Nanobody variants against a putative pterin-4-alpha-carbinolamine dehydratase

A phenylalanine on a helix, close to a strand available for backbone pairing, marks this site on the target, a putative pterin-4-alpha-carbinolamine dehydratase. All structures and outcomes here are computed, and none is measured.

Target sequence: MAKLSEPEILERMATAKGWEREGDMLIRSWQFPSFRRALEFVNQVAAVAEKYDHHPDIILSYRQVRLELSTHSDGGLTPTDFSFASEINVLPTDR

Starting nanobody: EVQLVESGGGVVQPGGSLRLSCAASGFTGIPPFEYWYRQAAGIERELIASIDIFGDTTYADSVKGRFTISRDNSENTMYLQMNSLRAEDTGLYYCVKLGGPKDLRKHGRVTIHWGQGTLVTVSS

Numbering is sequential along each chain, with no antibody scheme. At the start, binder CDR2 meets that phenylalanine, target F35, and its neighbour R36, while CDR3 runs along the target strand from D57 to S61.

1. The F54->D mutant, in CDR2, looks in the model like a worse binder than the running best, the starting design. Binder F54 rests against target F35 and R36. Aspartate could in principle pair with the arginine, but it gives up the ring's nonpolar surface, which probably matters more. The mutant cannot be placed reliably, and F54 stays.

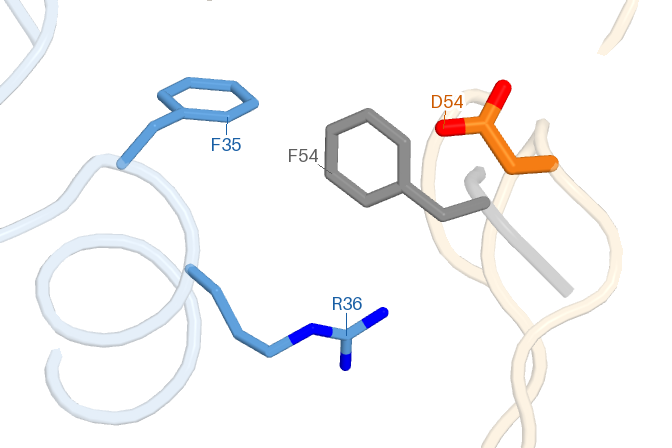
F54->D beside target F35 and R36, with the old side chain gray, the new one orange and target residues blue. In every panel, a dashed line is a polar contact in that particular model; a bond that most other predictions lack is treated as absent in the text.

2. Against the running best, H107->P in CDR3 is predicted to give a better binder. Histidine touches target I59 and hydrogen bonds to S61; proline simply lies against S61. Binder L104 gains a backbone hydrogen bond with target Y62, and binder V110 reaches target L60. Proline may hold the loop in a shape suited to strand pairing. It is carried forward.

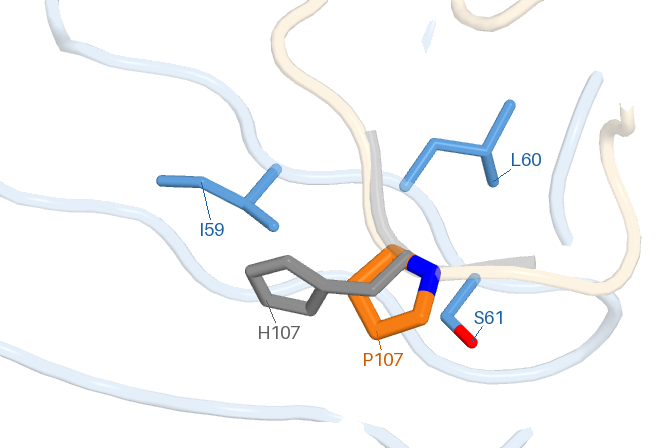
H107->P with target I59, L60 and S61.

3. When R105->W/G108->N is introduced into the running best's CDR3, predicted binding declines sharply. Binder R105 lies against target Y62 and makes a backbone hydrogen bond to S61, while binder G108 pairs with the backbone of target L60. Bulkier residues may disturb this arrangement, but no dependable structure emerges, and neither replacement can be blamed alone.

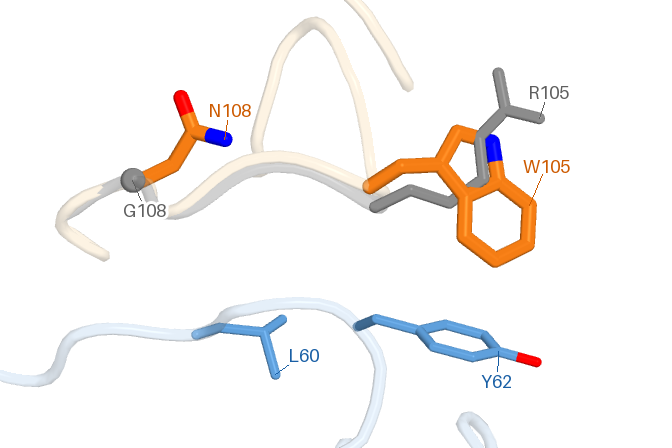
R105->W/G108->N with target L60 and Y62.

4. Following T58->Y in CDR2, the modelled complex is about equally stable. Neither side chain keeps contact with the target, so the added ring apparently has nothing to engage. Threonine remains.

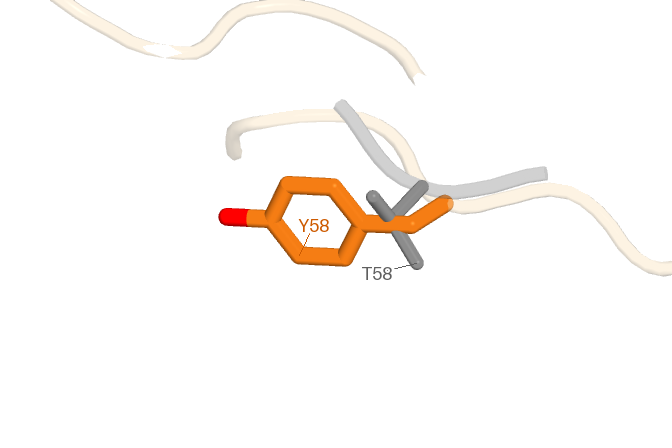
T58->Y, with no target residue near enough to draw.

5. The G108->L mutant is predicted to bind less well than the running best. The backbone bond to target L60 survives, but binder V110 loses its contact with that leucine. Glycine's small size or backbone freedom may let the loop sit more snugly, and it is retained.

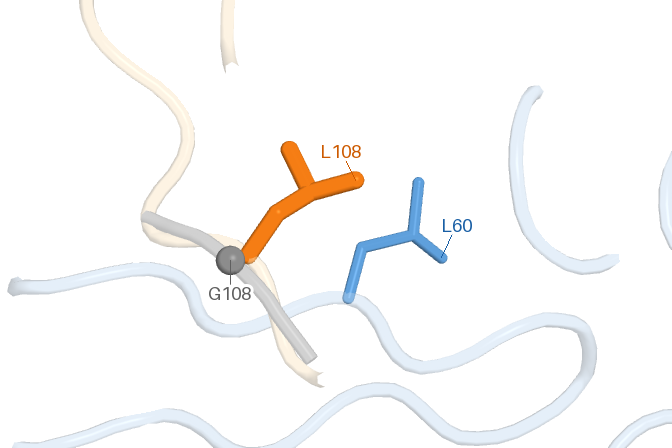
G108->L with target L60.

6. Against the running best, P107->Q/I112->V in CDR3 is predicted to leave a poorer binder. Glutamine touches target I59 as well as S61, and binder P32 and F33 pick up target L39 and E40, respectively. However, the shorter valine loses target A46, and binder V110 parts from target L60. A looser loop, reduced helix coverage or both could be responsible.

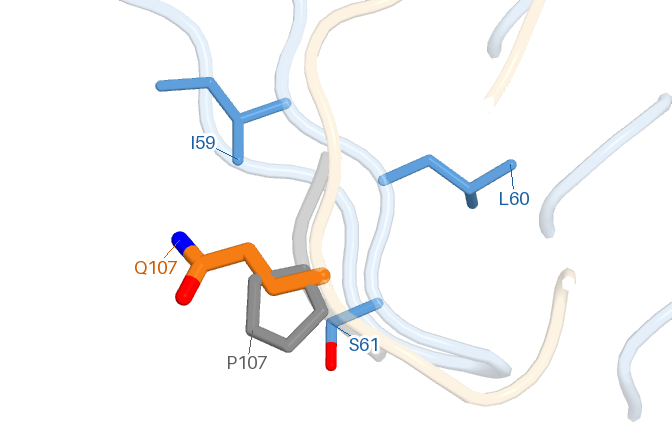
P107->Q with target I59, L60 and S61.

7. When F54->D/L104->E is introduced, computed binding falls steeply. In the running best, binder F54 in CDR2 and L104 in CDR3 both touch target F35, and F54 also covers target R36 and L39. The mutant finds no convincing position, plausibly because two carboxylates are costly to bury around an aromatic ring.

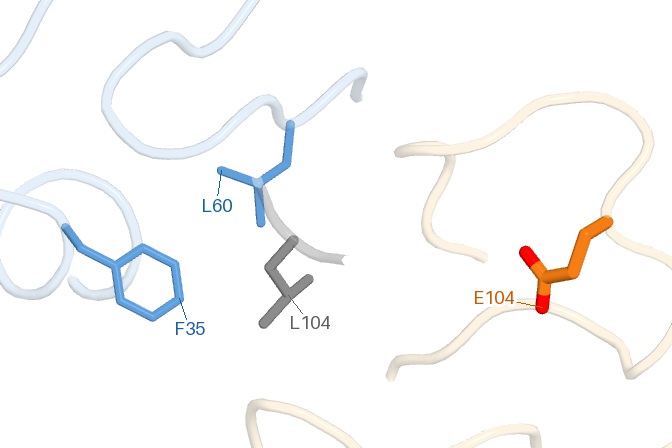
L104->E laid onto the earlier design's pose, with target F35 and L60.

8. Following R105->Y/G108->L, the complex is predicted to be less stable. The original residues meet target L60, S61 and Y62; the new contacts are too uncertain to read. G108->L is already unfavorable alone, so this says little about the tyrosine.

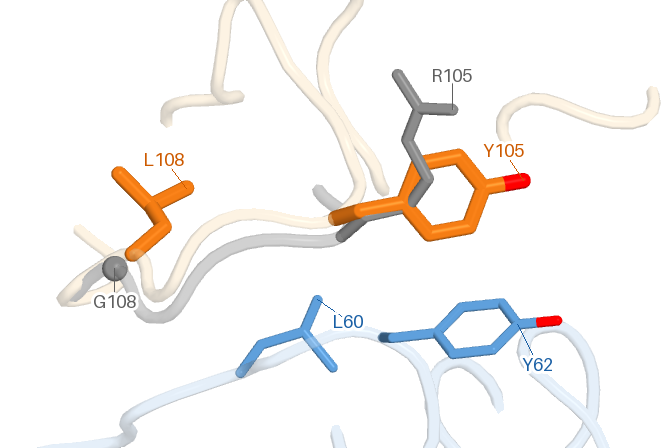
R105->Y/G108->L with target L60 and Y62.

9. The P107->Q/V110->D mutant looks in the model like a much worse binder than the running best. Binder V110 sits among target V42, I58 and L60 and pairs with the I58 backbone. A charge probably suits that nonpolar patch badly, though losing the proline beside target S61 may contribute. No binding geometry is well supported.

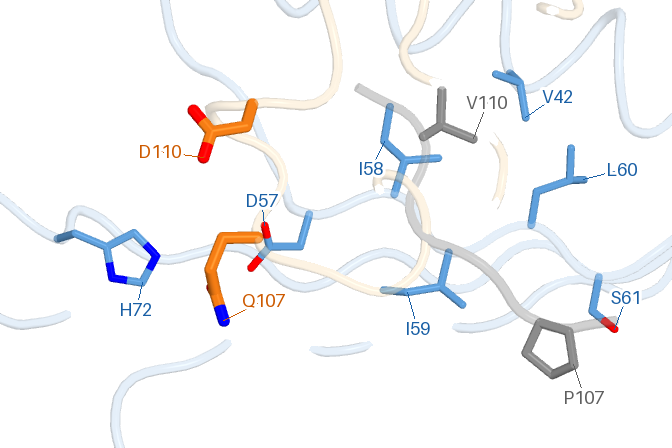
P107->Q/V110->D laid onto the earlier design's pose, with target V42 and the strand from D57 to S61.

10. Against the running best, R109->N in CDR3 is predicted to weaken the binder. Arginine forms a salt bridge with target D57, whereas the short, neutral asparagine only grazes target I58 and I59. A new contact between binder P32 and target L39 apparently cannot make up for the lost charge pair.

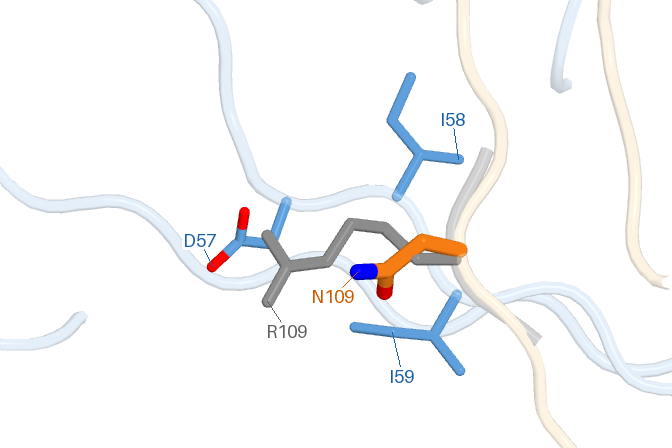
R109->N with target D57, I58 and I59.

11. When L104->H is introduced into the running best, predicted binding holds roughly steady. Histidine gives up leucine's contact with target F35 and its backbone bond with Y62. Other losses include the salt bridge from binder framework R45 to target E50, while binder P32 and I112 gain target L39 and E50, respectively. These contacts do not readily explain the even outcome. Leucine stays.

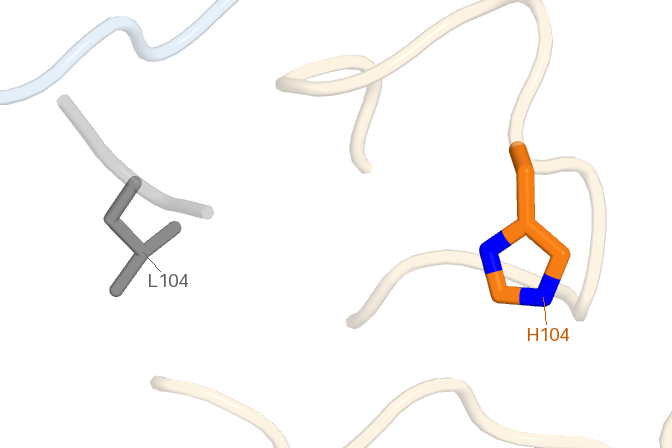
L104->H with the old binder laid onto the new pose and no target residue within drawing range.

12. Following Y35->V/R105->L, the modelled complex is less stable. Binder Y35 in CDR1 hydrogen bonds to target N43, which valine hardly reaches. Leucine keeps arginine's contacts with target S61 and Y62. Binder L98 gains target V42, but the R45 salt bridge breaks and binder F54 loses target R36 and L39. The missing tyrosine is a plausible cause, although it is not tested alone.

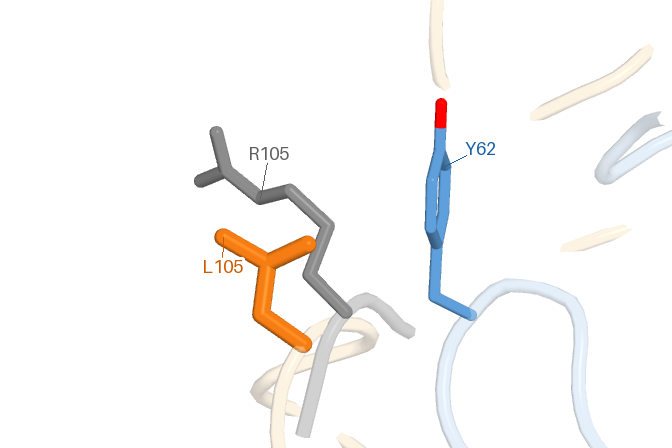
R105->L with target Y62.

13. The I53->D/I112->V mutant is predicted to bind far less well than the running best. Binder I53 in CDR2 only brushes target L39, and binder I112 rests on target A46. Adding charge near a leucine while trimming a nonpolar contact could hurt in both places, but the mutant's placement is unresolved and the effects cannot be separated.

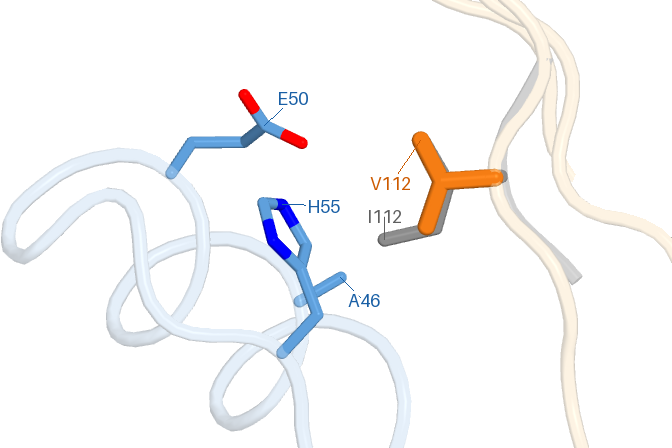
I112->V laid onto the earlier design's pose, with target A46, E50 and H55.

14. Against the running best, F54->Y is predicted to leave binding about unchanged. Tyrosine keeps contact with target R36, though not with F35 or L39. The contrast with aspartate suggests that having a ring here matters more than its exact contacts. Phenylalanine remains.

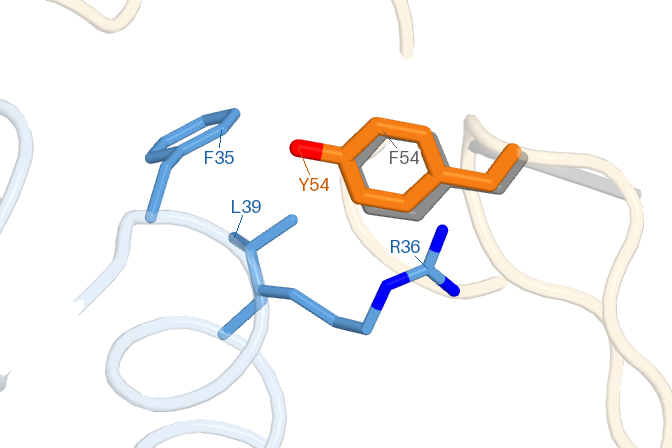
F54->Y with target F35, R36 and L39.

15. When P32->L/G99->A is introduced into the running best, predicted binding improves greatly. In CDR1, proline scarcely reaches target L39, whereas leucine spans L39 on the helix and L60 on the strand. Position 99 in CDR3 has no lasting target contact either way, though alanine may stiffen the loop. Binder L98 gains target A46, and binder L104 adds contact with target L60 and a backbone hydrogen bond to S61. Fuller nonpolar packing is a likely explanation, but neither replacement is isolated. Both are carried forward.

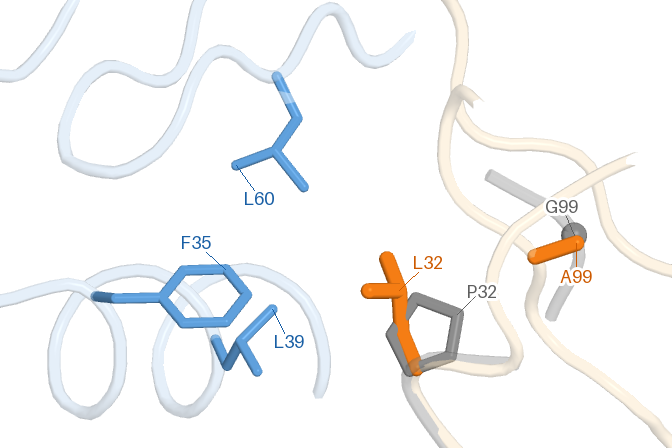
P32->L/G99->A with target F35, L39 and L60.

16. Following D52->E/L104->Q, the complex is computed to be less stable than with the new running best. The longer glutamate in CDR2 turns a marginal contact with target R36 into a salt bridge, and binder R109 gains target I59. Glutamine keeps target F35 and the Y62 backbone bond but no longer nestles against L60 and Y62, while binder F54 loses target L39. The lost packing seems to outweigh the added charge pair, and the mutant is set aside.

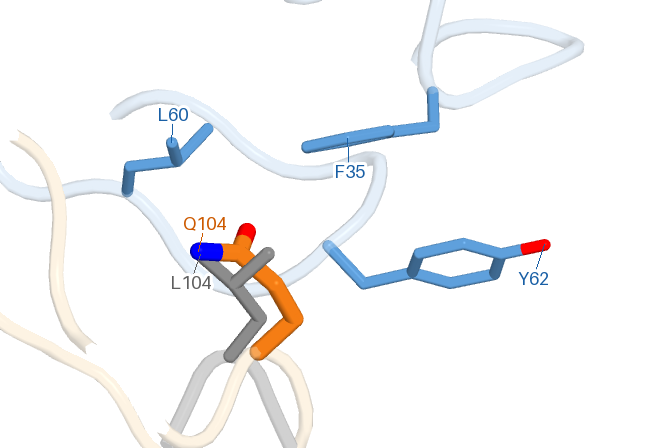
L104->Q with target F35, L60 and Y62.

The best design overall carries P32->L/G99->A/H107->P. It is predicted to bind far better than the start, with a confidently modelled interface.

Final nanobody: EVQLVESGGGVVQPGGSLRLSCAASGFTGIPLFEYWYRQAAGIERELIASIDIFGDTTYADSVKGRFTISRDNSENTMYLQMNSLRAEDTGLYYCVKLAGPKDLRKPGRVTIHWGQGTLVTVSS

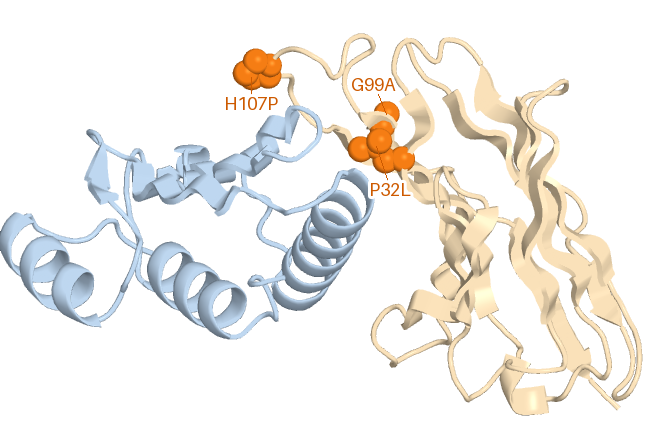
The whole final complex, with the target pale blue, the binder pale orange and the side chains of P32->L/G99->A/H107->P as orange spheres.

The predictions favor a binder that covers target F35, L39 and L60 with nonpolar side chains: leucine at 32, tested together with alanine at 99, an aromatic ring at 54, and leucine at 104, where histidine is tolerated in an earlier background. Along the target strand, they favor proline at binder 107, glycine at 108 and valine at 110, the last two pairing with the target backbone. Around this core, binder R109, D56 and R45 meet opposite charges at target D57, R36 and E50, and binder Y35 hydrogen bonds to target N43; of these, only R109 is tested alone. The predictions disfavor aspartate at binder 54, a bulky residue at 108 and losing the arginine at 109. Paired replacements also caution against acids at 53, 104 or 110 and against shortening I112.